# Mutating a nanobody against mouse fetuin-A

The starting design is a 116-residue nanobody (VHH) that the model cannot place reliably on its target, a cystatin fetuin-A-type domain of mouse alpha-2-HS-glycoprotein. All structures and binding effects described here are computed, and none is measured.

Target sequence: KLCPRCPLLTPFNDTNVVHTVNTALAAFNTQNNGTYFKLVEISRAQNVPLPVSTLVEFVIAATDCTAKEVTDPAKCNLLAEKQHGFCKANLMHNLGGEEVSVACKLF

Starting nanobody: QLQLVESGGGLVQAGGSMRLSCAASGTLIGYIMGWHRQAPGKQRELVAKILGDLTYYDDSVKGRFTISRDNTKNTVYLQMNSLKVEDTAVYYCAARKLGFDSERYWGQGTQVTVSS

Predicted structure:
């Protein structure tokens, strides 16, 4: 049965979902100015038709890189013993382009 | 509410192996899953945890224990090799939902007894 609060979820490999997660994480890393965080997993994703937007929830973890120094994210290793985070993000499409909002709680 | 049920415990001789399972009533996505243990007269302690594919182990079990998960079966495993008498304890599965309002859930525990 359908969950009343769980609309049909968008596949995590959906182009809008992947773009939204990448855009939101980049914004968080830029604003954070410290440890560079990488995606661990996407936990929820939904494309919304009105207003046109993509909602995502995802888990991040600290790496051995700092945001200012990272040149090749592929070489940054996730650290199990350091901070983890949970993020909610929304990417909205409007006439002026894309607008992303992201909020993360670190643990 | 996530319900956790451990299985696979029992009696094993030192040097032996045992695999514990923890079946969850729902998705493991978005949770830190872990195994804790409590030996008689001791405080409950973290043994291992897993978030996605990212794993952590207490120094006392590194190289001997492996935590893993199967999201299609909503099950977490603890493979225990080279068991020692000091590994004797009740082993508890734990889950912590990551979110702005996080909650922690525990199983009822399974006894592991390592005999010399």
């Amino acid at each position: 049965k359908l969950c009343p609060r769980c609309p049909l979820l968008t596949p995590f490999n959906d182009t809008n979902v992947v773009h939204t997660v990448n855009t939101a994480l980049a914004a968080f890393n830029t604003q954070n100015n410290g440890t560079y965080f990488k995606l661990v997993e996407i936990s929820r994703a939904q494309n919304v038709p009105l207003p046109v937007s993509t909602l995502v929830e995802f888990v991040i973890a600290a790496t051995d890189c700092t945001a200012k120094e990272v040149t090749d994210p592929a070489k940054c290793n996730l650290l199990a013993e350091k901070q983890h985070g949970f993020c909610k993000a929304n990417l909205m499409h409007n006439l002026g382009g894309e607008e992303v909002s992201v909020a993360c709680k670190l643990f | 509410q996530l319900q956790l049920v451990e299985s696979g415990g029992g009696l094993v001789q030192a040097g032996g192996s045992m695999r514990l399972s923890c079946a969850a009533s729902g998705t493991l996505i978005g949770y830190i899953m872990g195994w804790h243990r409590q030996a008689p007269g001791k405080q409950r302690e973290l043994v291992a945890k897993i978030l996605g594919d990212l794993t952590y182990y207490d120094d006392s079990v590194k190289g001997r224990f492996t935590i893993s998960r199967d999201n299609t079966k909503n099950t977490v495993y603890l493979q225990m090799n080279s068991l020692k008498v000091e590994d004797t304890a009740v082993y508890y599965c734990a889950a912590r939902k990551l979110g702005f309002d996080s909650e922690r859930y525990w199983g009822q525990g399974t006894q592991v007894t390592v005999s010399s």

Numbering runs sequentially along each chain, not by an antibody scheme. Each variant is made from, and compared with, the best design so far, called the reference.

## 1. Positions 99 and 102

Mutating G to S at position 99 and S to L at position 102, both in CDR3, leaves predicted affinity about the same. A hydroxyl and a larger hydrophobic group together fail to settle the nanobody on the target, so the start remains the reference.

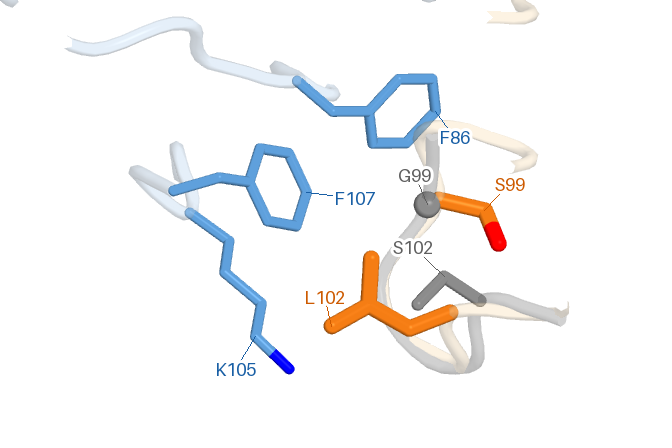
G to S at position 99 and S to L at position 102 near target F86, K105 and F107, with old side chains gray, new ones orange and target residues blue. In every panel, a dashed line is a polar contact in that particular model; the text follows the consensus of the predictions, so the two can differ.

## 2. Positions 29 and 56

I to K at position 29 in CDR1, with Y to L at position 56 in CDR2, is expected to hurt. The pair adds a charge and removes an aromatic ring, but without a reliable placement no contact can be blamed.

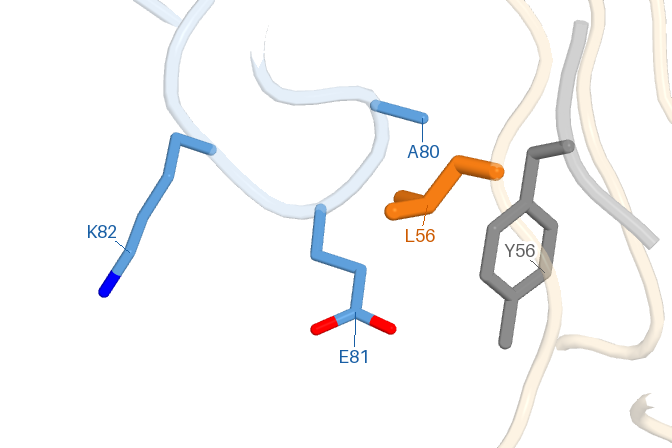
Y to L at position 56, with target A80, E81 and K82.

## 3. Position 32

I to F at position 32 is predicted to be tolerated, with no gain. An aromatic ring in this part of CDR1 leaves the binding mode undefined and is not kept.

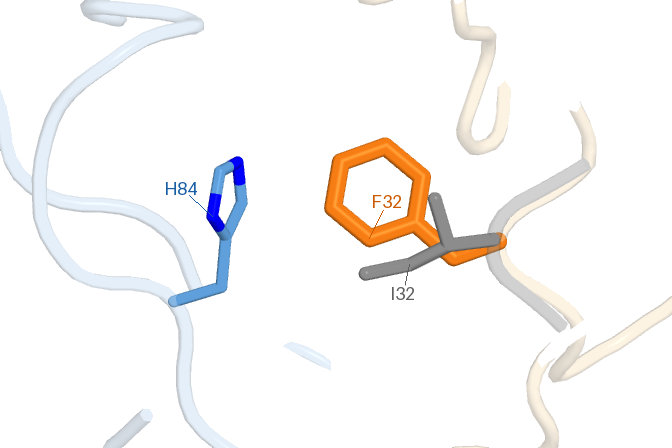
I to F at position 32, with target H84.

## 4. Positions 98 and 100

With L to F at position 98 and F to G at position 100, computed binding goes down. CDR3 gains a ring at one site and trades one for flexible glycine at another, while its placement stays uncertain.

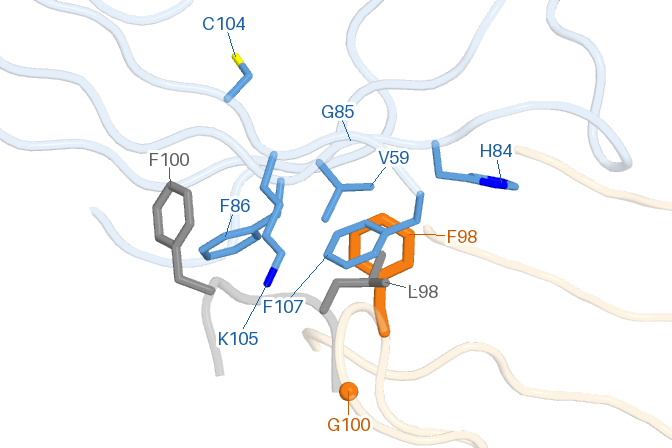
L to F at position 98 and F to G at position 100, with target V59, H84, F86, K105 and F107.

## 5. Positions 54 and 96

L to W at position 54 in CDR2 and R to Y at position 96 in CDR3 decrease predicted affinity. Large aromatics often anchor interfaces, but these two produce no dependable docking.

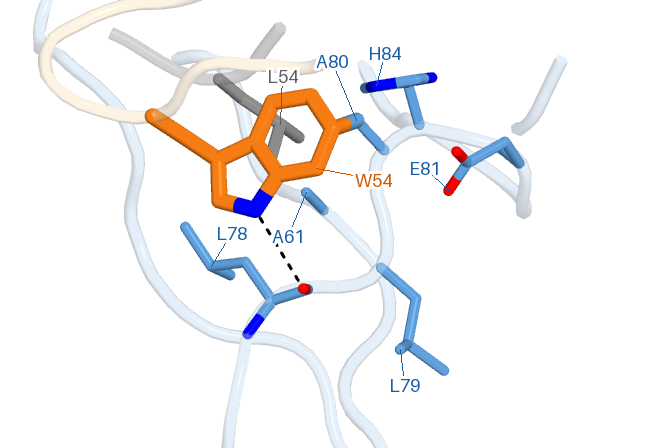
L to W at position 54, with target A61, L78, L79 and A80.

## 6. Positions 30 and 54

G to R at position 30 and L to F at position 54 are together predicted to be damaging. CDR1 and CDR2 both gain bulk, but the complex is too uncertain to show whether crowding is responsible.

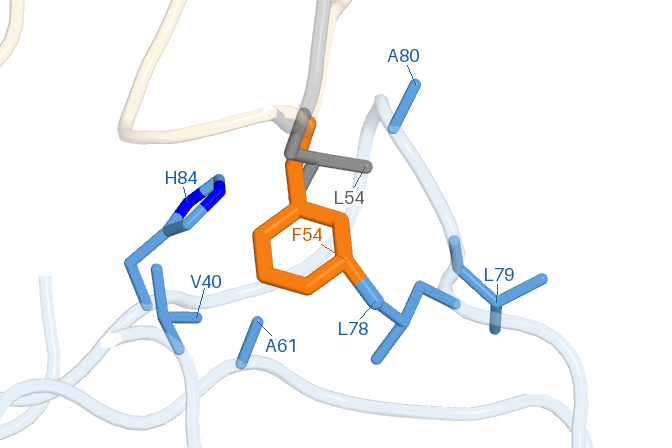
L to F at position 54, with target V40, A61, L78, L79 and A80.

## 7. Position 29

The variant with I to T at position 29 is less likely to bind, by the model. Threonine keeps isoleucine's branching but is smaller and polar. This suggests that hydrophobic bulk matters here, though there are no trustworthy contacts to confirm it.

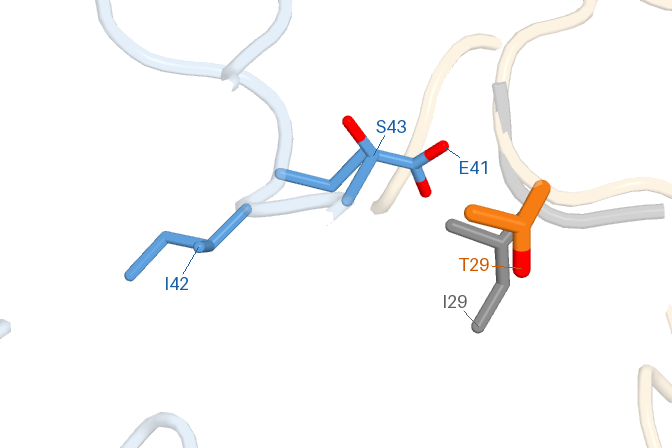
I to T at position 29, with target E41, I42 and S43.

## 8. Position 52

G to A at position 52 lowers computed binding. CDR2 may need glycine's small size or backbone freedom, but the unresolved placement leaves that a guess. The start is still the reference.

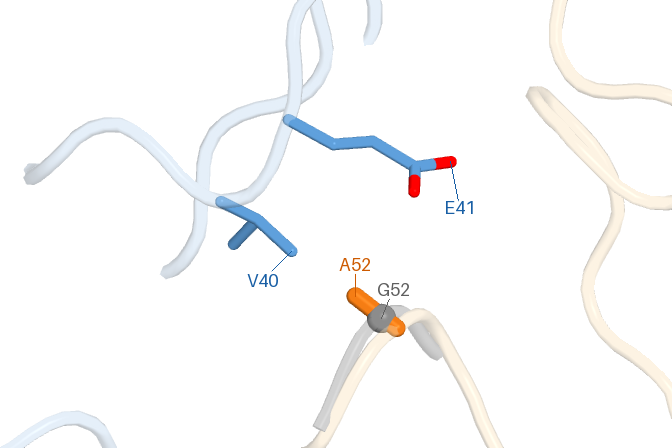
G to A at position 52, with target V40 and E41.

## 9. Positions 30 and 99

With G to A at position 30 and G to S at position 99, predicted affinity increases greatly, and this variant becomes the reference.

The nanobody now takes a definite position. Its A30 forms a backbone hydrogen bond to target E41, while S99 grazes target F86, K105 and F107, all on strands. Replacing glycines restricts a backbone and may hold these loops in a suitable shape. S99 brought no gain alongside L102 in variant 1, which points toward A30 or the combination, but neither mutation is tested alone.

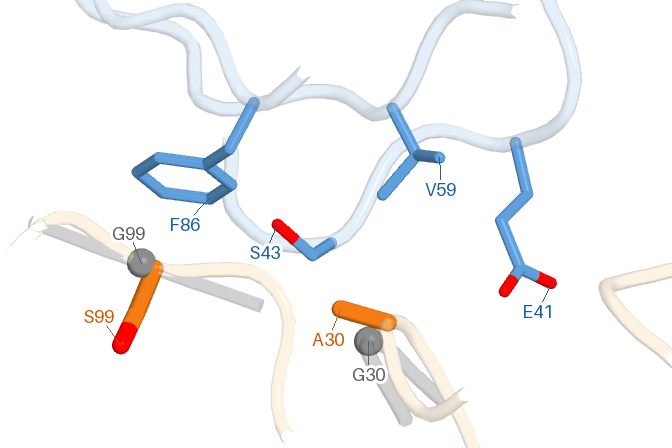
G to A at position 30 and G to S at position 99, with target E41, S43, V59 and F86.

## 10. Positions 29 and 100

I to Y at position 29 plus F to Y at position 100 is expected to hurt badly. In the reference, I29 rests against target E41 and S43. F100 lies against target F86, K88, A103 and K105, with a backbone hydrogen bond to K105.

The variant loses its defined placement. A tyrosine hydroxyl may be costly to bury among the ring and lysine stems around position 100, or Y29 may fit poorly.

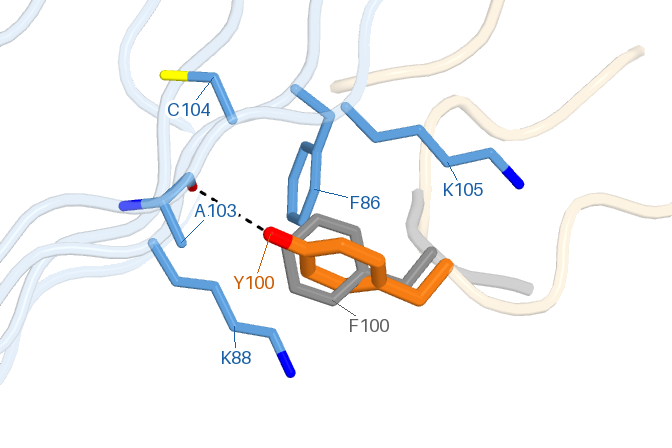
F to Y at position 100, with target F86, K88, A103, C104 and K105.

## 11. Positions 29 and 98

After I to K at position 29 and L to W at position 98, computed binding drops sharply. The reference's L98 sits against hydrophobic target residues V59 and F107, whereas the variant no longer docks reliably. Tryptophan may be too large for that patch, although the new charge at position 29 could also be responsible.

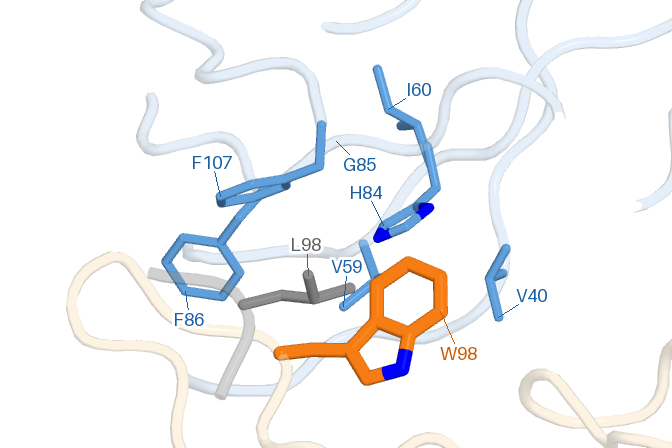
L to W at position 98, with target V59, H84, F86 and F107.

## 12. Positions 55 and 98

T to V at position 55 with L to Q at position 98 is predicted to be very damaging, and the placement again becomes uncertain. The reference's T55 only brushes target A80. The likelier cause is therefore the polar amide that replaces leucine beside target V59 and F107.

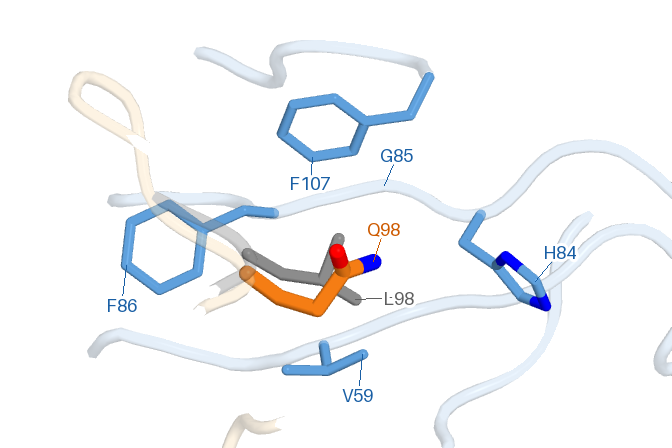
L to Q at position 98, with target V59, H84, F86 and F107.

## 13. Position 32

I to L at position 32 is predicted to be advantageous and joins A30 and S99 in the reference. I32 presses against target H84, while L32 makes only light contact with it, so the contacts do not explain the gain. Moving the side chain's branch away from the backbone may suit the shape of CDR1.

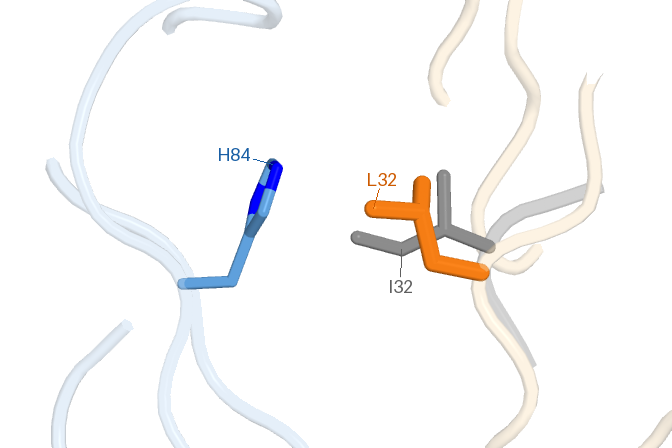
I to L at position 32, with target H84.

## 14. Position 99

S to I at position 99 greatly decreases predicted affinity. Where serine skims target F86, K105 and F107, isoleucine packs against F86, as binder A30 now does too. However, binder F100 loses target K88 and C104, and binder R96 loses target F107. The bulkier residue appears to gain its contact by displacing its CDR3 neighbours.

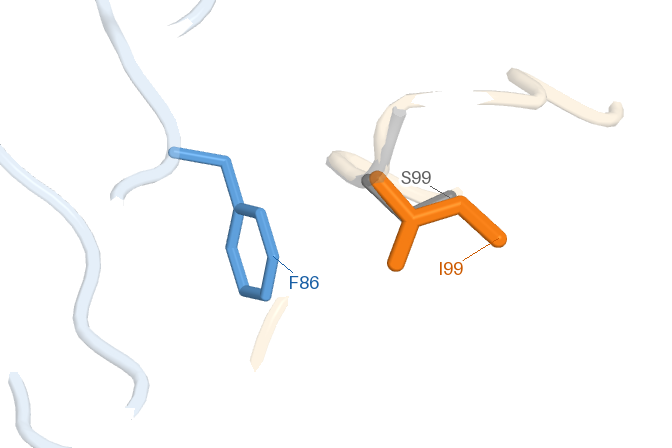
S to I at position 99, with target F86.

## 15. Positions 29 and 100

I to Y at position 29 and F to Q at position 100 make the nanobody less likely to bind, by the model. Y29 keeps the contact with target S43 and adds target F12. Q100, however, holds no lasting contact, giving up phenylalanine's packing on target F86, K88, A103, C104 and K105 and the backbone hydrogen bond.

Elsewhere, binder A30 and S99 gain target F86 and binder D101 gains target K105, while binder R96 and S102 lose target F107. The new contacts apparently cannot make up for the missing ring, though Y29 may share the blame.

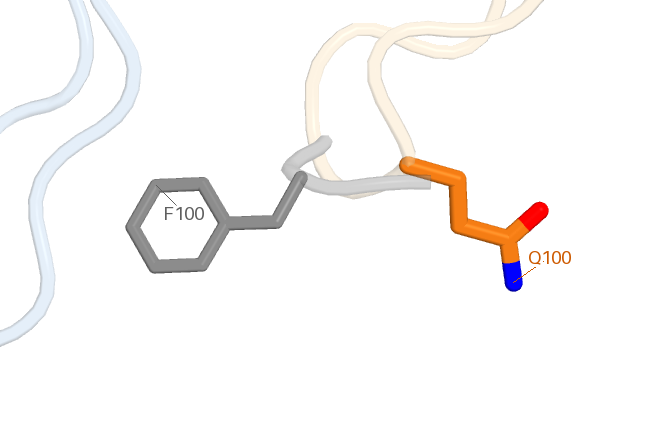
F to Q at position 100, with the old binder laid onto the new pose and no target residue near enough to draw.

## 16. Positions 54 and 55

L to I at position 54 and T to V at position 55 leave computed binding essentially unchanged, so the reference stays. L54 lies against target loop residues L78, L79 and A80, and I54 keeps L78 and A80. V55 brushes A80 as threonine does. A new salt bridge from binder K49 to target E81 may offset the lost L79 contact.

That V55 is tolerated here also points to Q98 as the trouble in variant 12.

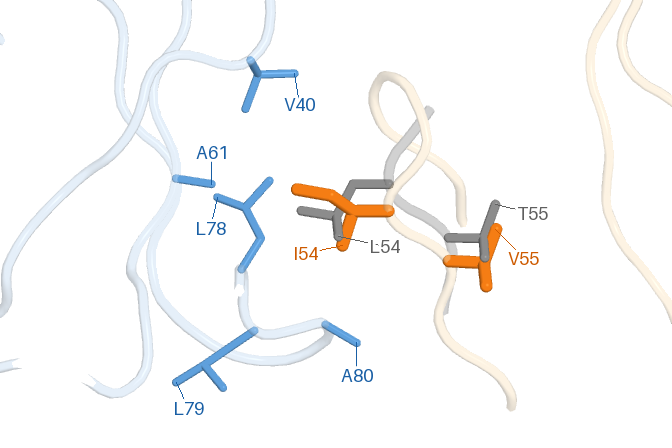
L to I at position 54 and T to V at position 55, with target V40, A61, L78, L79 and A80.

## 17. Positions 33 and 104

M to V at position 33 in CDR1 and R to E at position 104 in CDR3 are expected to help slightly, and both enter the reference. Neither position holds a stable contact with the target before or after. Any effect is presumably indirect, perhaps through loop support or overall charge.

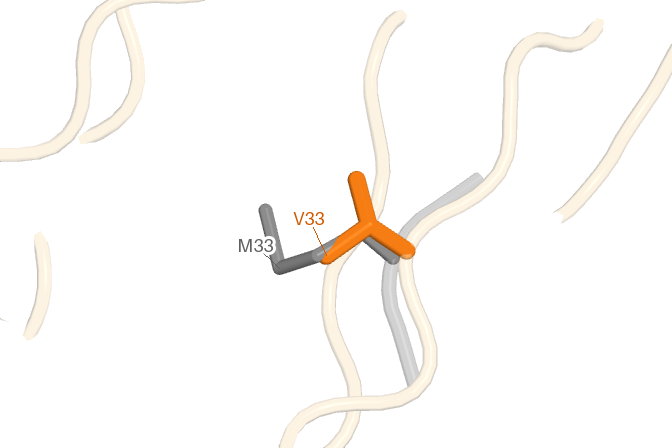
M to V at position 33, with no target residue near enough to draw.

## 18. Position 29

I to D at position 29 sends computed binding down steeply. I29 packs against target S43, whereas D29 only grazes target E41. Binder S99 gains target F86, but L32 loses its packing on target H84, and the salt bridge from framework R69 to target E41 disappears. A carboxylate beside E41 probably repels it and disturbs this side of the interface.

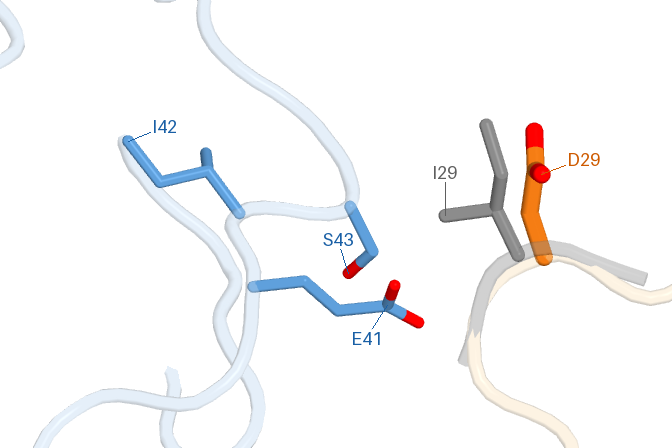
I to D at position 29, with target E41, I42 and S43.

## 19. Positions 32 and 54

With L to S at position 32 and L to M at position 54, predicted affinity decreases greatly. In the current reference L32 packs against target H84, a contact that the short, polar serine loses. M54 keeps target L78 and A80 but trades L79 for A61. Binder I29 gains target E41, and binder L98 gains target H84. Losing the hydrophobic side chain at position 32 is a plausible cause, but methionine's share cannot be separated.

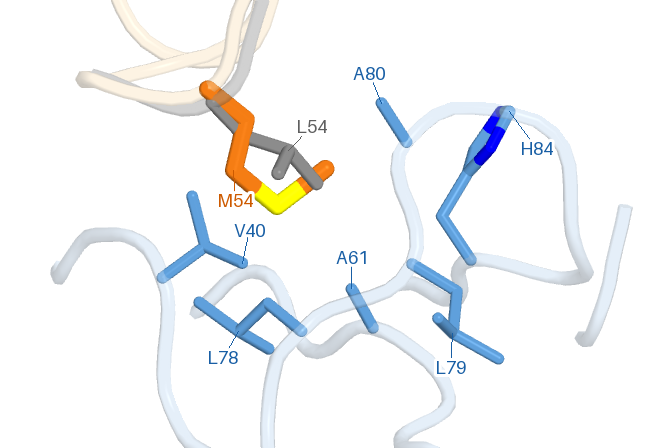
L to M at position 54, with target A61, L78, L79, A80 and H84.

## The final design and what this target wants

Variant 17 is the best design overall, with a confidently modelled interface and far higher predicted affinity than the start. It carries G to A at position 30, I to L at position 32, M to V at position 33, G to S at position 99 and R to E at position 104.

Final nanobody: QLQLVESGGGLVQAGGSMRLSCAASGTLIAYLVGWHRQAPGKQRELVAKILGDLTYYDDSVKGRFTISRDNTKNTVYLQMNSLKVEDTAVYYCAARKLSFDSEEYWGQGTQVTVSS

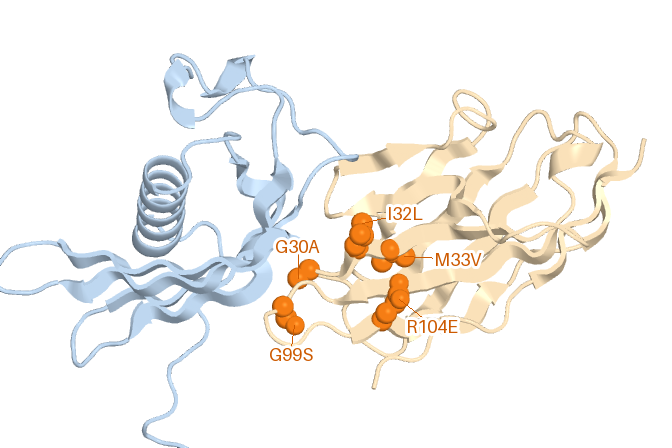
The final complex, with the target pale blue, the binder pale orange and side chains that differ from the start as orange spheres.

The predictions favor a binder that covers the target's strands and adjoining loop with hydrophobic side chains of fitting size. In CDR3, that means phenylalanine at position 100, against target F86, K88 and A103 to K105, and leucine at position 98, against target V59 and F107. Between them, a small serine is preferred to isoleucine, and binder S102 adds packing on F107.

In CDR1, they favor isoleucine at position 29 against target S43, alanine at position 30 with its backbone hydrogen bond to target E41, and leucine at position 32 against target H84. Framework R69 supplies a positive partner for E41. In CDR2, leucine or isoleucine at position 54 suits the target loop from L78 to A80. Binder L51 meets target V59 and H84, and binder Y56 meets target E81.

Single mutations argue against threonine or aspartate at position 29, alanine in place of G52, and isoleucine at position 99. Paired mutations warn, less certainly, against replacing F100, aromatics at positions 54 and 98, and polar residues at positions 32 and 98. Added contacts alone are a poor guide, since several variants gain some while predicted affinity falls.